# Nanobody changes against a BlaI/MecI/CopY family regulator

The target was a BlaI/MecI/CopY family transcriptional regulator from Haloarculaceae.

Target sequence: MPQYQIEADIVDYLSAEGPVNKRFIRRALAQQWEVRITYSTLEPLLKKLCEEGVLSTERSGSMVRYDISYERKRELSASKDSIEA

Starting nanobody binder, numbered sequentially: DVQLVESGGGLVQAGGSLRLSCAASGFTSSNSRDYWGRQAPGKGREWVSGINGRTGYTAYASSVKGRFTISRDNAKNTLYLQMNNLKPEDTALYYCVKAEPGFGFLGFGFGGNAYWGQGTQVTVSS

This is the structural model for those sequences.
Amino acid sequence: MPQYQIEADIVDYLSAEGPVNKRFIRRALAQQWEVRITYSTLEPLLKKLCEEGVLSTERSGSMVRYDISYERKRELSASKDSIEA
Amino acid sequence: DVQLVESGGGLVQAGGSLRLSCAASGFTSSNSRDYWGRQAPGKGREWVSGINGRTGYTAYASSVKGRFTISRDNAKNTLYLQMNNLKPEDTALYYCVKAEPGFGFLGFGFGGNAYWGQGTQVTVSS
């Protein structure tokens, strides 16, 4: 599966379920999106998406959670509410 | 050449229902990421609902959740939006997007092409 397809699926998942940590992302990709990847593949993709301003991070102690960025949330809906699966 | 043709719009009273169709030709990917968007007069475009063609995963804007249902018929190469309990606020030009798997159904592209229909008007009278 090409990397850019995995990136699209990550963004779709996080729009519905973020903020979550990378463990939840990997699990959801495997179970709901039928994408099996390692953390060594996932981590660079998450970093790239954050650097491009597509995702944002928040820290809770040592845990990092990922969500679609505020700019992207603003683009997707006139409503302040989240997107629901 | 890829063509997307929306149909099923029209004038309906509040509380009514409509089913929109988006018929595709020339588009060959069954694994597309598809969505419906809408644009009310004088306002920006609003994402309404999306579906991942590979997994069947769906999502909805909170303003339509529980009233609208997105679906696909792969044999007819057609995307649908069932709209129930319509409100005047739903009045808009509704358009479909079908995209290769390098897009998400939210419209963010990472590779591949996306294709747009011209839209079908929905007008909900009070």

All structures and binding effects described here were predicted by computation, not measured.

## 1. Binder position 33

With asparagine in place of Arg33 in CDR1, the mutant ranked better than the starting design and became the current lead. The arginine had formed a salt bridge with target Asp9, whereas the neutral asparagine made no lasting contact. Elsewhere, binder Arg45 gained a backbone hydrogen bond with target Ala78, and binder Thr55 and Ser62 met target Glu34 and Ser82, respectively. The bridge may have been dispensable because binder Arg54 also paired with Asp9.

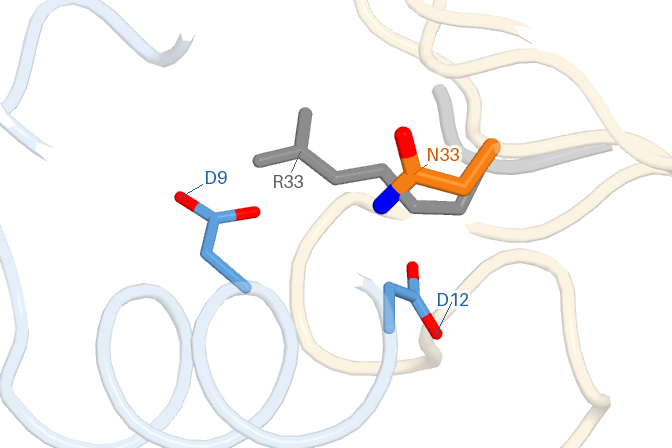
Asparagine in place of Arg33 with target Asp9 and Asp12, showing the old side chain in gray, the new one in orange and target residues in blue. Dashes in these pictures mark polar contacts in a single prediction; the text follows the consensus of the predictions, so the two can differ.

## 2. Binder position 57

Tryptophan in place of Tyr57 in CDR2 ranked worse than the current lead. The larger ring kept the contact with target Trp33 and reached Asp12, Tyr13, Ala16 and Ala85, but gave up tyrosine's hydrogen bond to Glu17. Binder Thr55, Ser62 and Phe105 also lost contacts, suggesting that the ring was accommodated at their expense.

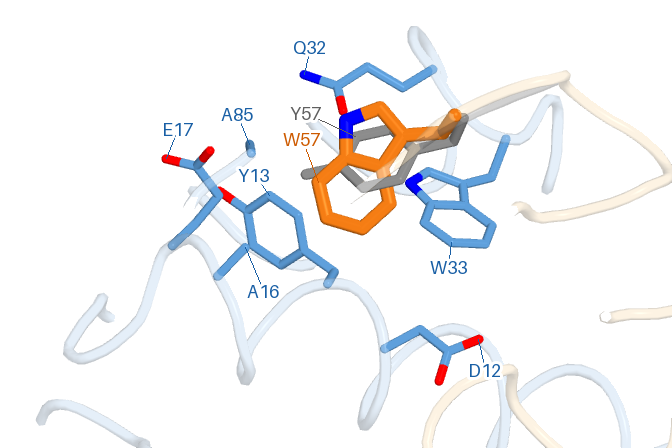
Tryptophan in place of Tyr57, with target Tyr13, Ala16, Glu17 and Trp33.

## 3. Binder positions 104 and 106

This CDR3 mutant had phenylalanine in place of Gly104 and lysine in place of Leu106. It ranked far worse, and no reliable binding arrangement emerged. The glycine had only grazed target Ala8 and Asp12, while the leucine had rested against target Val11, Ser15 and Leu76. Crowding by the ring or a charge on that largely nonpolar patch could have been responsible.

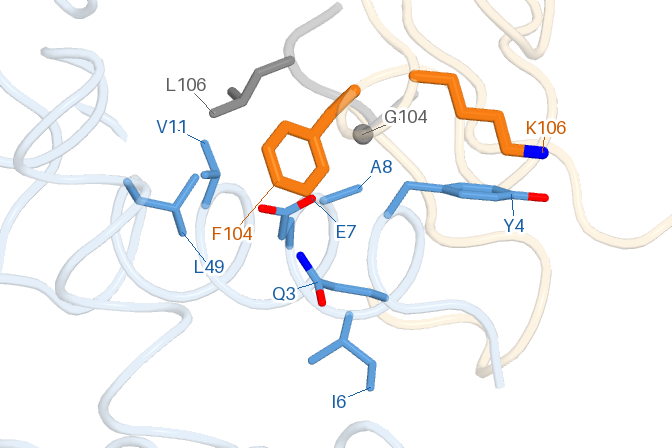
Phenylalanine in place of Gly104 and lysine in place of Leu106, overlaid on the earlier pose with target Tyr4, Ala8 and Val11.

## 4. Binder positions 54 and 110

Histidine in place of Arg54 in CDR2, together with alanine in place of Phe110 in CDR3, was expected to hurt binding greatly. The complex could not be modelled with confidence. Arg54 had touched target Met1, paired with Asp9 and hydrogen-bonded to the Trp33 backbone; Phe110 had covered target Tyr4, Glu7, Ala8, Val11 and Leu49. Histidine is shorter and mostly neutral, and alanine offers little surface, so either loss may have mattered.

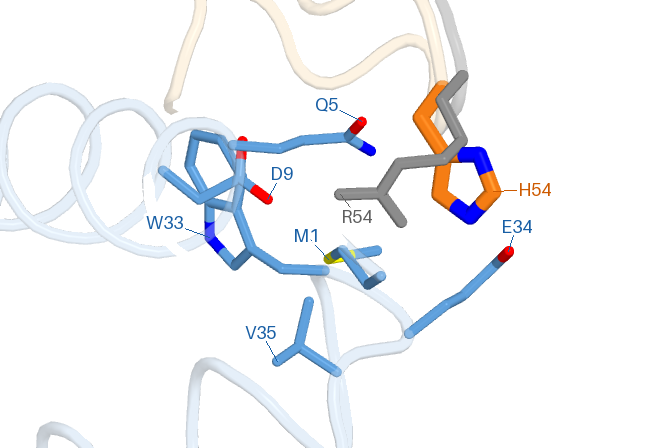
Histidine in place of Arg54, overlaid on the earlier pose with target Met1, Asp9 and Trp33.

## 5. Binder position 102

Serine in place of Gly102 in CDR3 was far inferior by the score, leaving the binder's placement uncertain. The glycine's faint contacts with target Tyr4 and Ala8 did not explain this. Possibly the loop needed glycine's backbone freedom or had no room for a side chain.

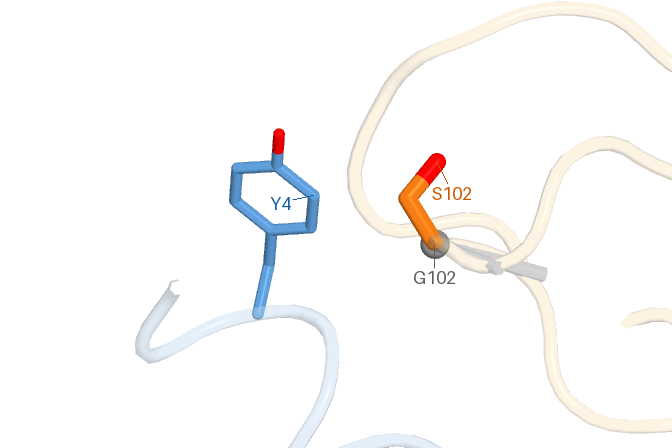
Serine in place of Gly102, with target Tyr4.

## 6. Binder position 105

A mutant with tyrosine in place of Phe105 in CDR3 also ranked far worse and yielded no dependable pose. The phenylalanine had lain against target Asp12 and Trp33, with a backbone hydrogen bond to Asp12. Tyrosine adds only a hydroxyl, which perhaps lacked space or a polar partner.

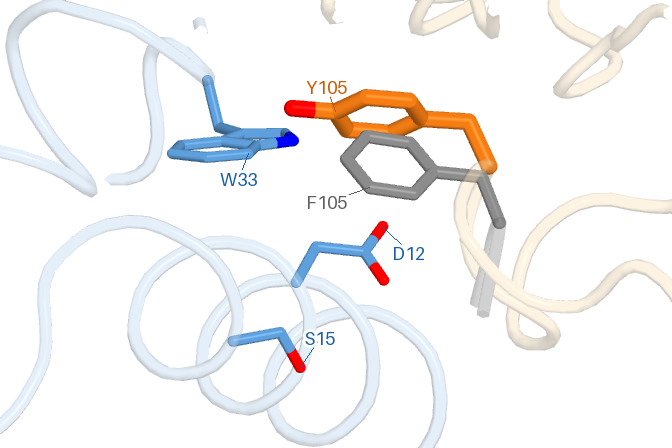
Tyrosine in place of Phe105, with target Asp12, Ser15 and Trp33.

## 7. Binder positions 55 and 57

With valine in place of Thr55 and tryptophan in place of Tyr57, both in CDR2, the modelled interaction got stronger, and this mutant became the current lead. Valine kept threonine's contacts with target Trp33 and Glu34. Tryptophan traded the hydrogen bond to target Glu17 for one to Gln32, stayed on Trp33 and added Tyr13, Ala16 and Ala85. Binder Phe110 also reached target Val54.

Since tryptophan alone had ranked worse, valine made the difference in its presence, perhaps because a methyl suited the neighboring rings better than a hydroxyl. Valine was not tested by itself.

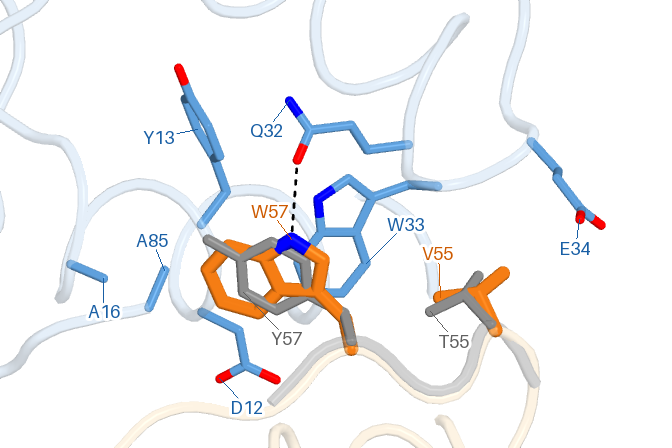
Valine in place of Thr55 and tryptophan in place of Tyr57, with target Tyr13, Gln32, Trp33 and Glu34.

## 8. Binder positions 110 and 111

Alanine in place of Phe110 and aspartate in place of Gly111, both in CDR3, ranked far worse than the current lead. No convincing complex was found. The changes removed the ring from the patch around target Val11 and Leu49 and put a negative charge where glycine had brushed target Tyr4. The alanine was shared with mutant 4, making it a suspect, but it was never isolated.

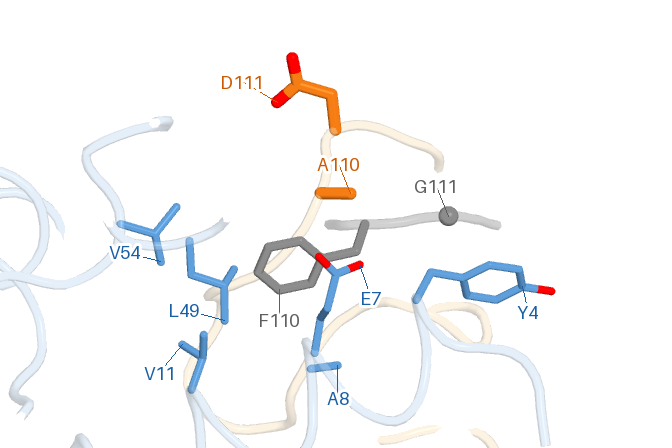
Alanine in place of Phe110 and aspartate in place of Gly111, overlaid on the earlier pose with target Tyr4, Val11 and Leu49.

## 9. Binder position 55

Tyrosine in place of Val55 was expected to hurt binding severely, and the binder could not be placed reliably. Threonine and valine, both small and branched, had fitted against target Trp33 and Glu34. An aromatic ring was probably too large for that spot.

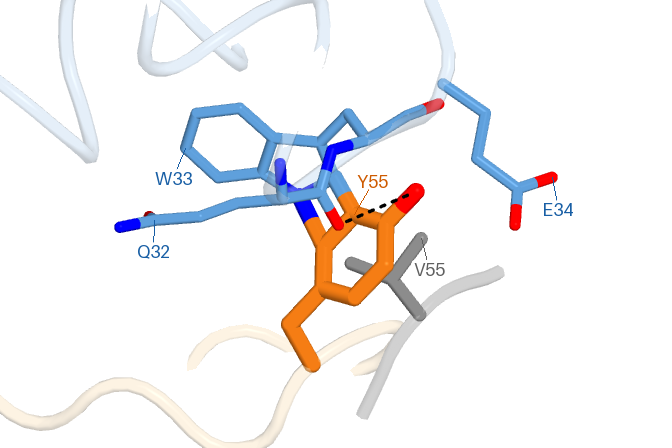
Tyrosine in place of Val55, with target Gln32, Trp33 and Glu34.

## 10. Binder positions 54 and 57

The modelled interaction got much weaker with lysine in place of Arg54 and tyrosine in place of Trp57. Lysine kept the hydrogen bond to the target's Trp33 backbone but lost Met1 and the Asp9 salt bridge, and binder Asn52 also let go of Asp9. Tyrosine regained the bond to target Glu17 and touched Gln32 and Trp33, but left Tyr13, Ala16 and Ala85. Binder Val55 picked up target Gln32.

Lysine's single amine may have been unable to span the partners of arginine's broad guanidinium group, although the smaller ring could also have contributed.

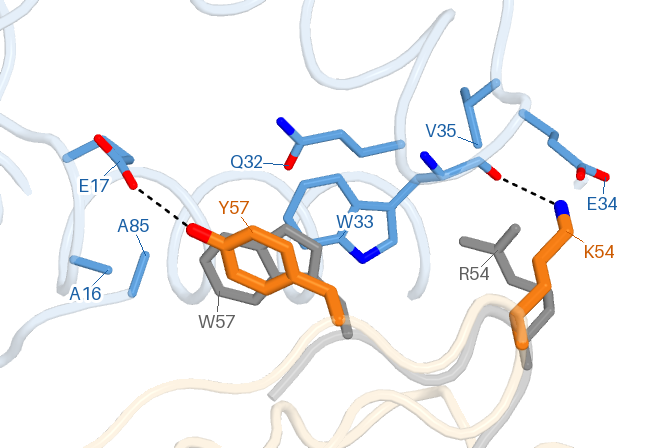
Lysine in place of Arg54 and tyrosine in place of Trp57, with target Glu17, Gln32 and Trp33.

## 11. Binder position 111

Isoleucine in place of Gly111 was superior by the score and was carried forward in the current lead. Where glycine had scarcely reached target Tyr4, isoleucine packed against it. Binder Phe110 lost its contacts with target Tyr4 and Val54, but the new hydrophobic contact apparently outweighed that.

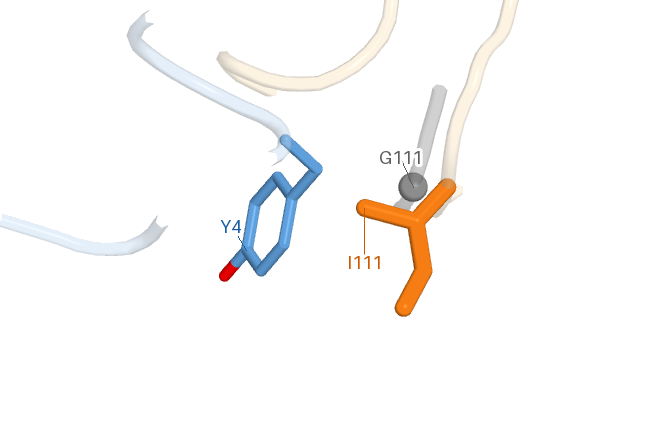
Isoleucine in place of Gly111, with target Tyr4.

## 12. Binder position 108

With methionine in place of Phe108 in CDR3, the mutant ranked far worse and had no trustworthy pose. The ring had sat against Val11, Arg72 and Leu76, all in target helices. Methionine is also hydrophobic, so the site may have depended on a broad, rigid side chain.

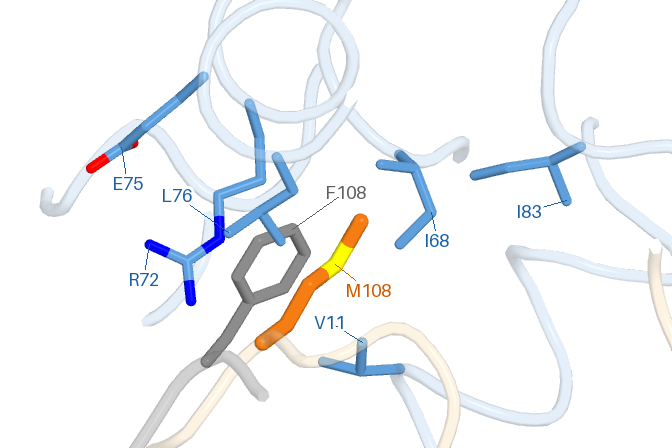
Methionine in place of Phe108, with target Val11, Arg72 and Leu76.

## 13. Binder positions 59 and 106

Combining leucine in place of Ala59 in CDR2 with lysine in place of Leu106 proved far inferior by the score. The predicted arrangement was again unreliable. Ala59 had lightly touched target Ala16, Ile83, Glu84 and Ala85, where leucine might not have fitted. As in mutant 3, lysine put a charge where leucine had met target Val11 and Leu76, though neither mutant tested it alone.

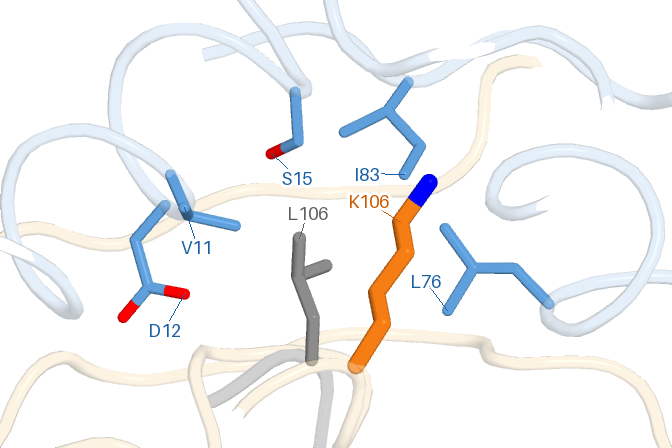
Lysine in place of Leu106, overlaid on the earlier pose with target Val11, Ser15 and Leu76.

## 14. Binder position 110

Tyrosine in place of Phe110 ranked worse than the current lead. Phenylalanine had packed against target Glu7, Ala8, Val11 and Leu49, but tyrosine held no consistent contact. The hydroxyl was probably unfavorable to bury in this mostly nonpolar patch.

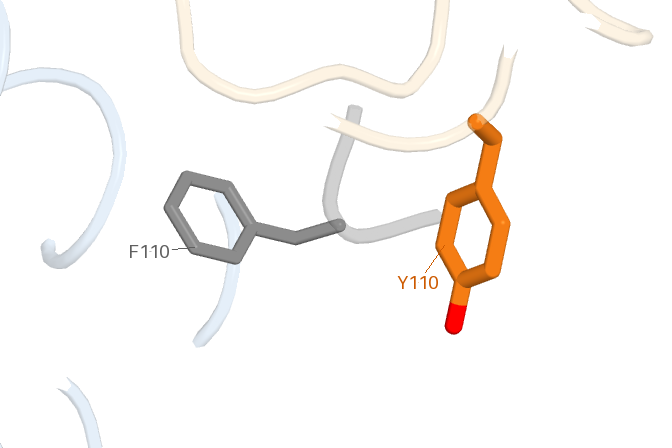
Tyrosine in place of Phe110, with the old binder overlaid on the new pose and no target residue near enough to draw.

## 15. Binder position 54

Methionine in place of Arg54 was expected to hurt binding greatly, and it gave no credible complex. Methionine is long but can neither form a salt bridge with target Asp9 nor donate a side-chain hydrogen bond to the target's Trp33 backbone. This lone change, consistent with the histidine and lysine mutants, suggested a need for arginine's charged, hydrogen-bonding tip.

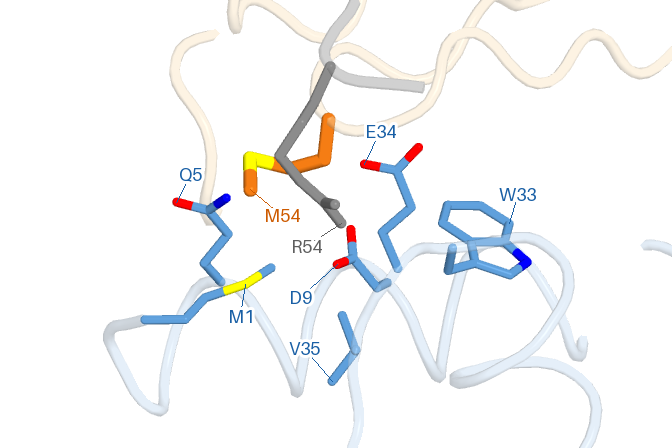
Methionine in place of Arg54, overlaid on the earlier pose with target Met1, Asp9 and Trp33.

## 16. Binder positions 106 and 108

With methionine in place of Leu106 and leucine in place of Phe108, the modelled interaction got much weaker. Methionine kept target Ser15 but moved from Val11 and Leu76 to Asp12 and Ile83, with a backbone hydrogen bond to Asp12. Leucine retained the ring's partners, target Val11, Arg72 and Leu76. In the binder framework, Arg45 lost its backbone bond with target Ala78, and Trp47 lost both bonding and packing with target Leu76. Altered CDR3 packing may have dislodged this region, but the effects of the two changes could not be separated.

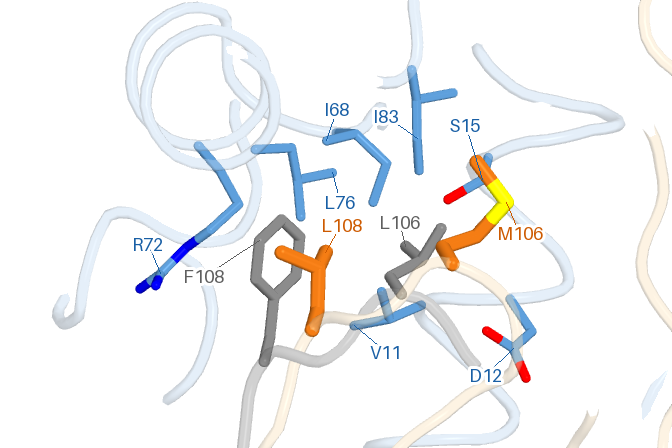
Methionine in place of Leu106 and leucine in place of Phe108, with target Val11, Asp12, Arg72 and Leu76.

## The resulting design

Mutant 11 was the best overall, carrying binder Asn33, Val55, Trp57 and Ile111. It ranked far better than the start and had a confidently predicted interface.

Final sequence: DVQLVESGGGLVQAGGSLRLSCAASGFTSSNSNDYWGRQAPGKGREWVSGINGRVGWTAYASSVKGRFTISRDNAKNTLYLQMNNLKPEDTALYYCVKAEPGFGFLGFGFIGNAYWGQGTQVTVSS

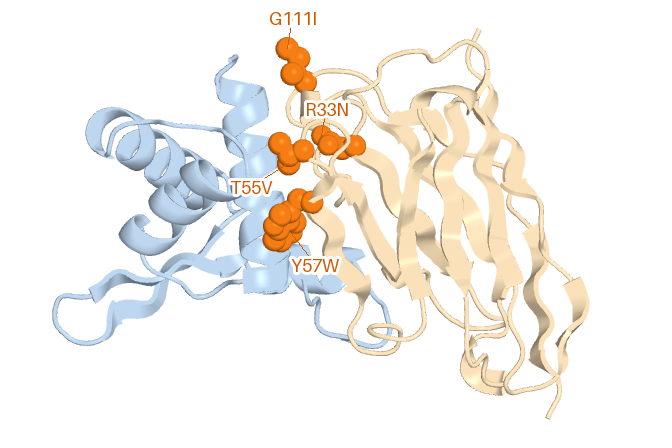
The final complex, with the target in pale blue, the binder in pale orange and side chains that differ from the start as orange spheres.

## What the predictions favored

In CDR3, the predictions favored hydrophobic side chains of particular shapes along the target's helices: binder Phe105 at target Asp12, Leu106 and Phe108 at target Val11 and Leu76, Phe110 at target Val11 and Leu49, and Ile111 at target Tyr4.

In CDR2, they favored binder Arg54 linking target Asp9 to the Trp33 backbone, and compact Val55 paired with Trp57 around that same target tryptophan. Binder position 33 did better with asparagine than arginine. Framework residues 45–47, 60–63 and 65, never varied, held the target's C-terminal stretch from Leu76 onward, partly through backbone hydrogen bonds.

The binder changes to avoid were replacements for Arg54, a large ring at 55, tryptophan at 57 beside Thr55, serine at 102, hydroxyls on the rings at 105 and 110, and methionine at 108. Lysine at 106, leucine at 108 and alanine at 110 also appeared unfavorable, though they were tested only alongside other changes.